# Editing a nanobody against bifunctional adenosylcobalamin biosynthesis protein

The target was the bifunctional adenosylcobalamin biosynthesis protein from Gammaproteobacteria.

Target sequence: MIELILGGARSGKSRLAERLAVESGLAVTYIATSQPLDGEMSERIAHHRARRPASWRLIEEPLALASILREHARADRCLLVDCLTLWLTNLLMLDDASRLVEERDALLECLHELPGRVLMVSNETGLGVVPLGELTRRYVDETGLLHQALAERCQRVIFTVAGLPMTLKGVAL

Starting nanobody, numbered sequentially along the chain: QVQLVETGGGLVQPGGSLRLSCTASGFTDDHPLMTWYRQAPGKQRELVAVIQIYSGFTNYTDSVRGRFTISRDNTKNMVYLQMNSLKPEDTAVYYCNVILNDSWGQGTQVTVSS

Modelled complex:
Amino acid sequence: MIELILGGARSGKSRLAERLAVESGLAVTYIATSQPLDGEMSERIAHHRARRPASWRLIEEPLALASILREHARADRCLLVDCLTLWLTNLLMLDDASRLVEERDALLECLHELPGRVLMVSNETGLGVVPLGELTRRYVDETGLLHQALAERCQRVIFTVAGLPMTLKGVAL
Amino acid sequence: QVQLVETGGGLVQPGGSLRLSCTASGFTDDHPLMTWYRQAPGKQRELVAVIQIYSGFTNYTDSVRGRFTISRDNTKNMVYLQMNSLKPEDTAVYYCNVILNDSWGQGTQVTVSS
Repeated sequence: MIELILGGARSGKSRLAERLAVESGLAVTYIATSQPLDGEMSERIAHHRARRPASWRLIEEPLALASILREHARADRCLLVDCLTLWLTNLLMLDDASRLVEERDALLECLHELPGRVLMVSNETGLGVVPLGELTRRYVDETGLLHQALAERCQRVIFTVAGLPMTLKGVAL
Repeated sequence: QVQLVETGGGLVQPGGSLRLSCTASGFTDDHPLMTWYRQAPGKQRELVAVIQIYSGFTNYTDSVRGRFTISRDNTKNMVYLQMNSLKPEDTAVYYCNVILNDSWGQGTQVTVSS
């Protein structure tokens, strides 16, 4: 089952995804789209890791998400991607504008063939926001278009707010 | 709410260097891109540099590429703009910001003149 979990900052989206991964009873691989950095950011990432069960495998992949999903998805596995928004911003920063399109299309094309369970976490960025400037507009447009395309392909879509889930598509929690 | 304070501006001769600093507070996971903009008199605010604060990826407008360097110190919640080989065309008020934030600080004036 391929699932998308959306919400704003501190909405509980990552906590919900982690709970669903535990409740699956499957071996979990956590796919981090951020890279550990020096200082305070490294400490924040370590704090997130300390909350996860120690048995979970960790993969750090900031760019080639579809390749990692194809390589590691199995019928007896749960993959938890955290998060698609950071993944997109990594791609937006590349000088090669074609890489974003390539990786996005590869992700969208691979989802139907993935065995097992895949949980993808992403930030809702376009709700009630009027972007100013080209960079902000690209960010909002690219995240919004990705989320729409994923919602078409995922079997369940959940929106989180204030720690409460709302099922937008698929089987209710 | 994100709060941003720019410092480090000043008067410098052509070919000189300055280092601008930006302190940020109220920062959240929804703000992964930190930016420097500039606004010359009578012109619109333009993007200068951007950094993805989690991955460290950077990008620049063509007119400053190779002369300016954006960097961050996550231990201090600071972002820097190192400006080398300054030209009179770089004269502007410089602003830092984060993606999706529509509030601006006062900025810091950079003046490049002989």

All structures and binding outcomes here were predicted by computation, and none was measured in an assay.

## Mutant 1

Phe57Glu, in CDR2, gave a far poorer predicted binder than the starting design, which remained the incumbent. The phenyl ring had rested against the target's Leu63, Asn90 and Met93, and with glutamate the nanobody could not be placed reliably. Burying a carboxylate on this largely hydrophobic patch was probably too costly.

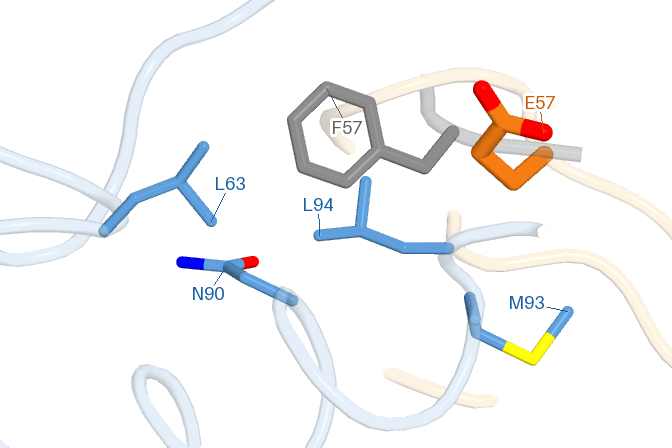
Phe57Glu, with the old side chain in gray, the new one in orange, and target residues Leu63, Asn90, Met93 and Leu94 in blue. Each close-up shows one of several predicted models, with close polar atoms joined by dashes; the text counts only contacts that most of the models share.

## Mutant 2

The CDR2 edits Ser55Thr, Gly56Pro and Phe57Met were together favored by the calculation, making this the incumbent. Thr55 kept serine's hydrogen bond to target Asn90 and added packing against it. Pro56 leaned on target Leu37, which glycine had only grazed. Met57 stayed on the target's Asn90 and Met93, trading Leu63 for Leu94. Elsewhere, binder Asp30 gained a salt bridge to target Lys13. Closer packing plausibly helped, though no single edit could be credited.

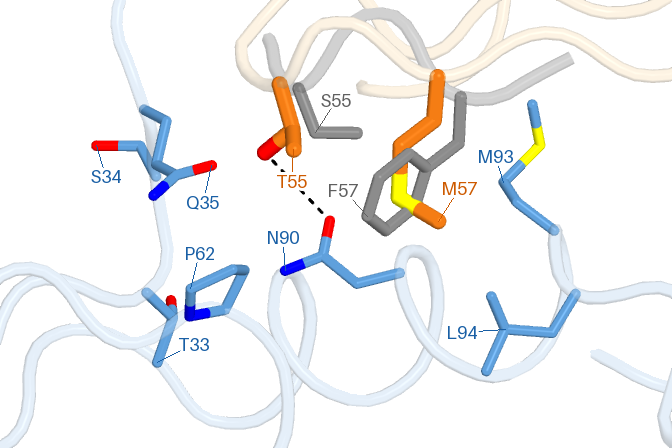
Phe57Met and Ser55Thr, with target residues including Ser34, Asn90, Met93 and Leu94.

## Mutant 3

Combining Leu33Ile in CDR1, Thr55Ser in CDR2 and Asp102His in CDR3 was expected to hurt, so the incumbent stayed. Leu33 had reached the target's Thr89, Met93 and Leu135, whereas isoleucine, branching nearer the backbone, reached only Thr89. Ser55 hydrogen-bonded to the backbone of target Gln35 instead of to Asn90. His102's new contact with target Val129 apparently did not compensate.

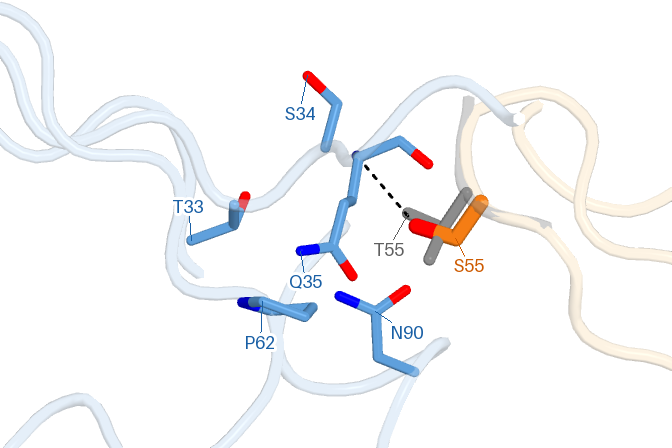
Thr55Ser, with target residues including Ser34, Gln35 and Asn90.

## Mutant 4

Asp29Gln in CDR1, with Tyr54Pro and Thr55Ser in CDR2, was strongly disfavored and was dropped. No dependable binding arrangement emerged. In the incumbent, Asp29 had formed a salt bridge with target Arg44, while Tyr54 lay against the target's Met41 and Leu86 and made a main-chain hydrogen bond with Gln35. Glutamine lacks the charge, and proline lacks both an aromatic ring and a backbone NH, so either could have contributed.

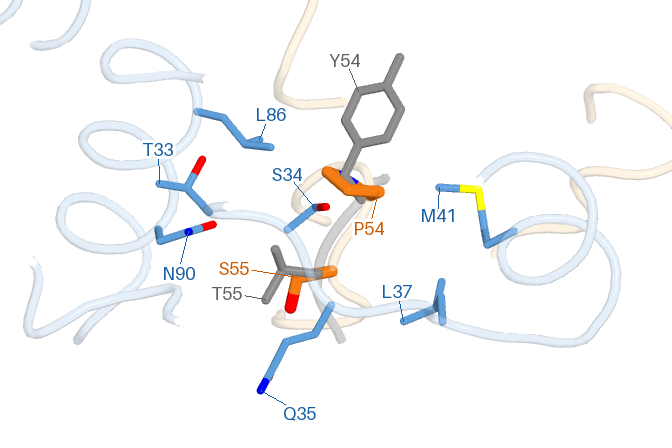
Tyr54Pro and Thr55Ser laid onto the incumbent's pose, with target residues including Gln35, Met41, Leu86 and Asn90.

## Mutant 5

With Leu33His, Pro56Phe and Asn59Arg, the nanobody was expected to be a much weaker binder, and the incumbent stood. The mutant's position on the target was too uncertain to interpret. The edits put a polar ring at leucine's mostly hydrophobic site, replaced the proline against target Leu37, and removed the CDR2 asparagine that hydrogen-bonded to the target's Asp95 and Met93 backbone.

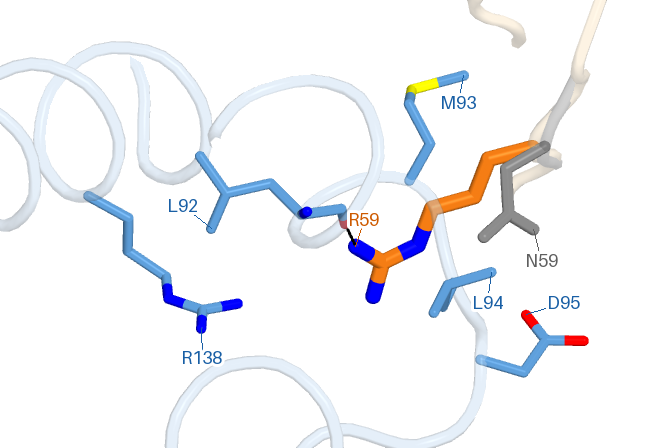
Asn59Arg, with target residues including Met93, Asp95 and Arg138.

## Mutant 6

Pro32Leu, alone in CDR1, produced a better predicted binder and was carried forward. Proline had packed only against target Thr89, while leucine extended along that helix to Thr85 and Leu86 as well. The longer nonpolar side chain probably covered this surface more fully. Contacts shifted in the framework too, where Arg72 gained a salt bridge and Asn74 a hydrogen bond to target Glu40.

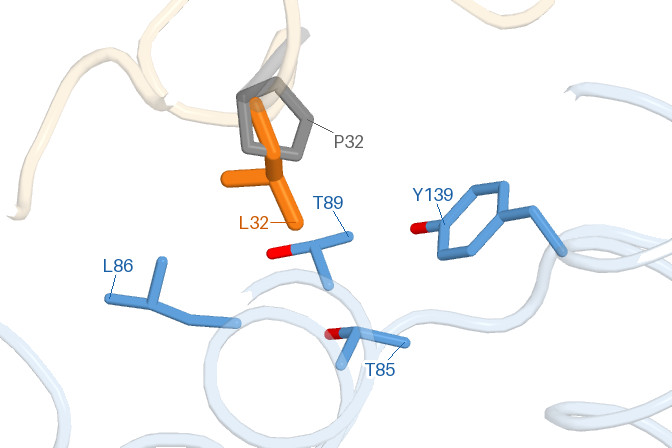
Pro32Leu, with target Thr85, Leu86, Thr89 and Tyr139.

## Mutant 7

Tyr54Phe, Pro56Gly and Met57Leu were expected to hurt badly as a set, and were not kept. Phe54 retained target Leu86 but moved toward Ser42, Arg44 and Ile45, losing the main-chain bond to Gln35. Gly56 gave up proline's hold on target Gln35 and Leu37, and Leu57 left target Asn90 and Leu94. Replacing rigid proline with flexible glycine may have let CDR2 rearrange.

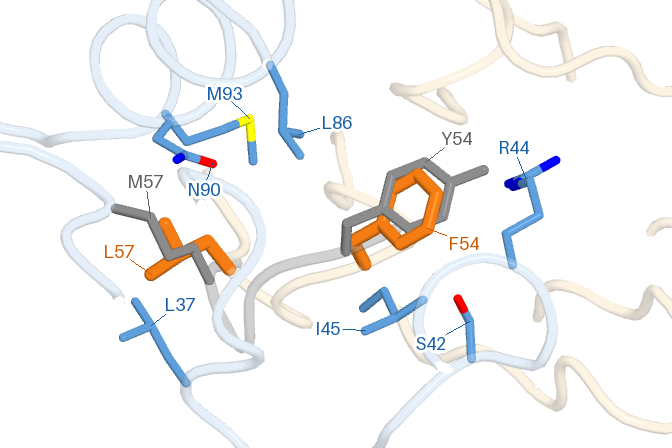
Tyr54Phe and Met57Leu, with target residues including Leu37, Arg44, Leu86 and Met93.

## Mutant 8

Asp30Asn, Gln52Asn and Ile99Glu, one in each CDR, made a far poorer predicted binder, leaving the incumbent unchanged. Neutral Asn30 still hydrogen-bonded to target Asn123 but lost the Lys13 salt bridge and the bond to Ala9's backbone. The shorter Asn52 no longer reached target Leu86 or Thr89. Ile99 had nestled against the target's Leu135, Thr136 and Tyr139, whereas glutamate made no lasting contact, presumably preferring water.

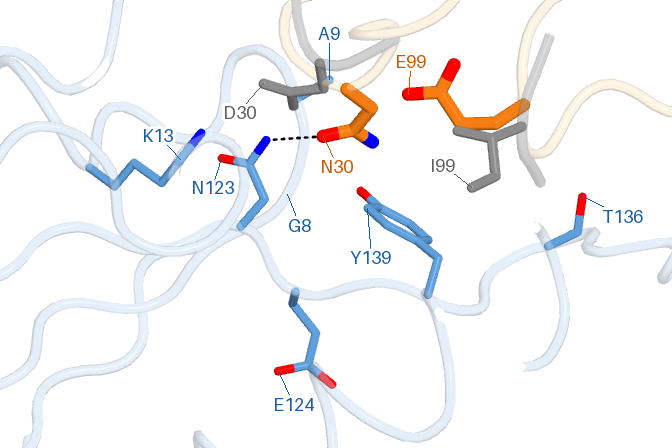
Asp30Asn and Ile99Glu, with target residues including Ala9, Lys13, Thr136 and Tyr139.

## Mutant 9

The combination of Thr28Pro, Asp30Glu and Asn59Arg was disfavored by the calculation and set aside. Glu30 kept the charge yet lost aspartate's polar bonds to the target's Ala9, Lys13 and Asn123, suggesting that length mattered too. Arg59 bonded to the backbone of target Leu92, giving up asparagine's bonds to Met93 and Asp95. Binder position 28 stayed at the fringe of the interface.

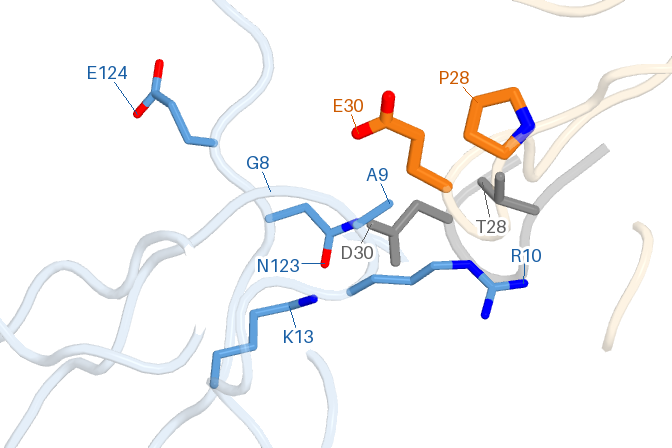
Asp30Glu and Thr28Pro, with target residues including Ala9, Arg10, Lys13 and Asn123.

## Mutant 10

The mutant carrying Asp29Asn, Asp30Trp and Leu100Lys was expected to be a much weaker binder and was discarded. Without its aspartates, CDR1 lost its salt bridges to target Arg44 and Lys13, and Trp30 merely rested on target Ala9. In CDR3, Lys100 preserved packing against the target's Thr125 and Tyr139 and added Val129, so the missing negative charges seemed the likelier cause.

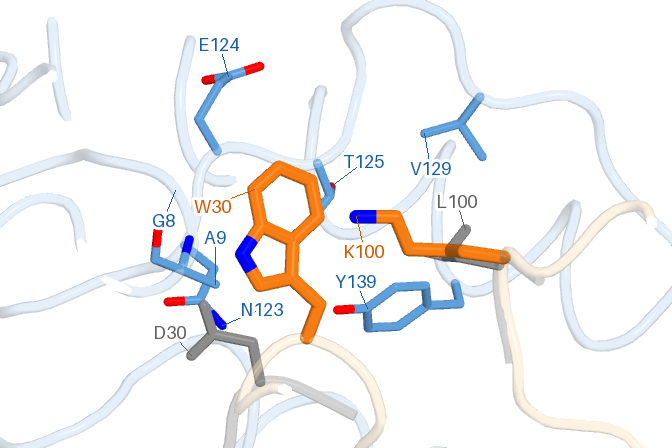
Leu100Lys and Asp30Trp, with target residues including Ala9, Thr125, Val129 and Tyr139.

## Mutant 11

Pro56Lys, Thr58Ser and Leu100Pro were heavily disfavored, and the incumbent held. Lys56 gained a salt bridge to target Glu40, but proline's packing disappeared, along with the hydrogen bonds from binder Tyr54 and Thr55 to target Gln35 and Asn90. Ser58 remained peripheral, and Pro100 exchanged target Thr125 for Val129. The new ion pair apparently could not offset the disturbance around it.

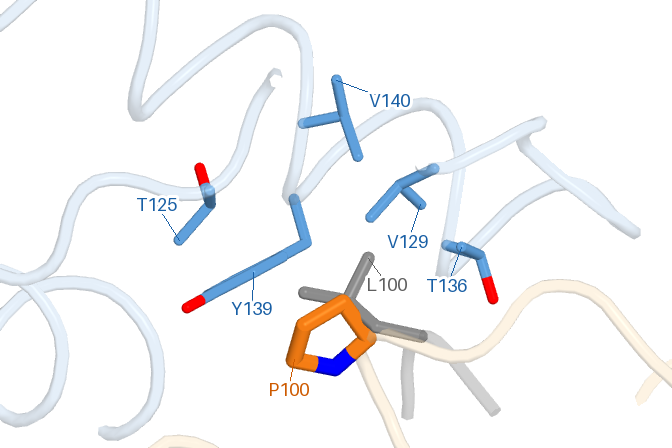
Leu100Pro, with target residues including Thr125, Val129 and Tyr139.

## Mutant 12

Asp30Val, Thr55Ser and Asp102Glu yielded a poorer predicted binder, which was not retained. Val30 touched target Ala9 and Asn123 without aspartate's polar bonds, and Ser55 again turned from target Asn90 to Gln35. Binder Asp29 took over the salt bridge to target Lys13, and Glu102 bonded to the backbone of target Val130, but these gains seemed insufficient.

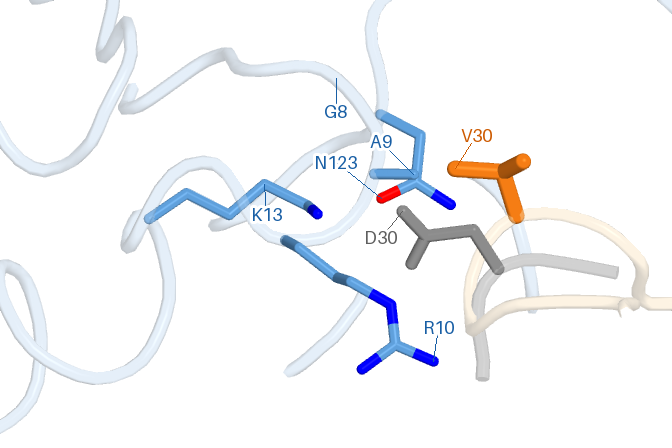
Asp30Val, with target residues including Ala9, Lys13 and Asn123.

## Mutant 13

Together, Phe27Leu, Gln52Ser and Ile99Phe were expected to help, and this mutant became the incumbent. Phe99 met the same target residues as isoleucine, Leu135, Thr136 and Tyr139, perhaps covering them better with its broad ring. Position 27 in CDR1 made no persistent contact before or after, and Ser52 gave up glutamine's hydrogen bonds to target Thr89 and Asn90.

Binder Thr28 and Thr55 gained packing against target Arg10 and Ser34, respectively, while the hydrogen bonds from Asp30 to target Asn123 and from Thr55 to target Asn90 were lost. The contacts alone did not explain the improvement.

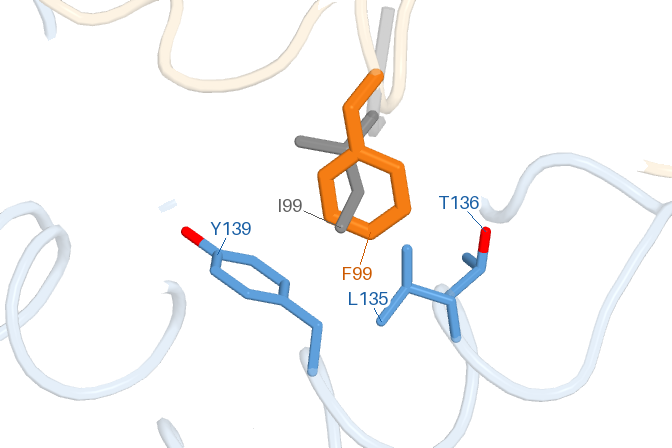
Ile99Phe, with target Leu135, Thr136 and Tyr139.

## Mutant 14

After Asp30Gly, Val50Ser and Ser52Asn, the design was expected to be a weaker binder, so the incumbent remained. Gly30 had no side chain to offer target Lys13, and Ser50 in CDR2 only brushed target Met93, where valine had packed. These losses probably outweighed Asn52's new hydrogen bond to target Asn90 and contact with Met93.

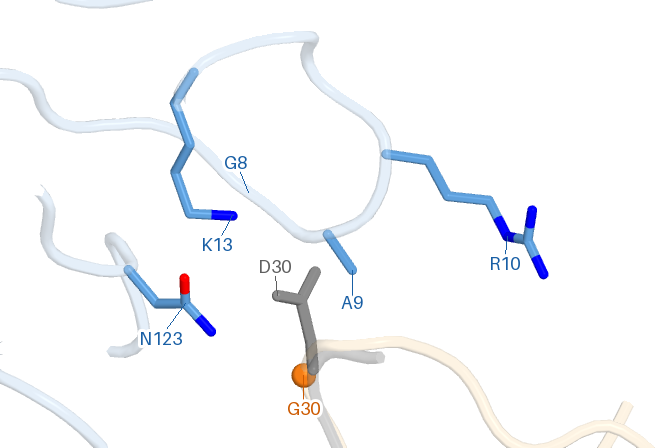
Asp30Gly, with target residues including Ala9, Lys13 and Asn123.

## Mutant 15

The single edit Ser52Ala was strongly disfavored by the calculation and was not adopted. Serine had only skimmed the target's Leu86, Asn90 and Met93, and alanine skimmed Met93, while binder Tyr54 even gained a hydrogen bond to target Arg44. The contacts left so large a penalty unexplained, although the serine hydroxyl may have supported the shape of CDR2.

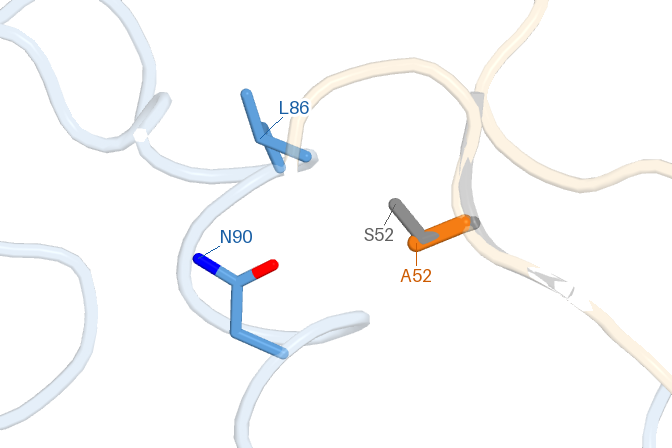
Ser52Ala, with target Leu86 and Asn90.

## The final design and what the target wanted

Mutant 13 was the best design overall and a far better predicted binder than the start. It carried Phe27Leu, Pro32Leu, Gln52Ser, Ser55Thr, Gly56Pro, Phe57Met and Ile99Phe, and its interface was modelled with confidence.

Final sequence: QVQLVETGGGLVQPGGSLRLSCTASGLTDDHLLMTWYRQAPGKQRELVAVISIYTPMTNYTDSVRGRFTISRDNTKNMVYLQMNSLKPEDTAVYYCNVFLNDSWGQGTQVTVSS

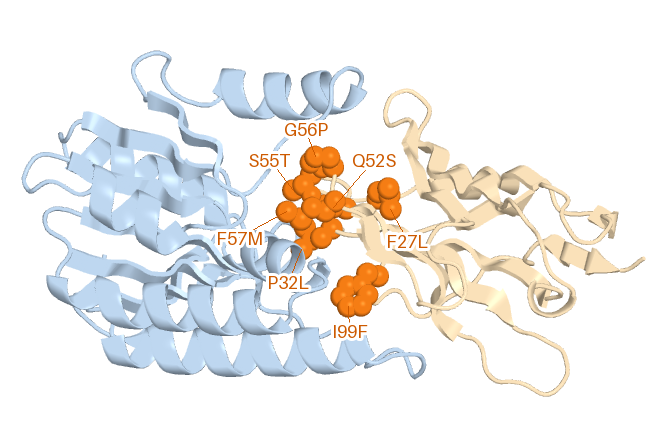
The final complex, with the target in pale blue, the binder in pale orange, and side chains differing from the start as orange spheres.

The predictions favored nonpolar side chains against the target's helices. Binder Leu32, Leu33, Val50 and Met57 covered the target surface from Thr85 to Met93, while Phe99 and Leu100 covered its Leu135, Thr136 and Tyr139. Only Leu32's benefit was shown in isolation.

They also favored specific polar anchors: a short, acidic aspartate at binder position 30, facing target Ala9 and Lys13, and asparagine at 59, facing target Met93 and Asp95. The preferred CDR2 held Tyr54, Thr55 and Pro56 against the target's Ser34, Gln35 and Leu37.

The clearest things to avoid were glutamate at binder position 57 and alanine at 52, each heavily disfavored alone. Every mutant replacing Asp29, Asp30, Leu33, Tyr54, Thr55, Pro56, Asn59 or Leu100 was also a poorer predicted binder, although those edits always came with others. The predictions thus favored keeping these residues while extending the nonpolar packing around them.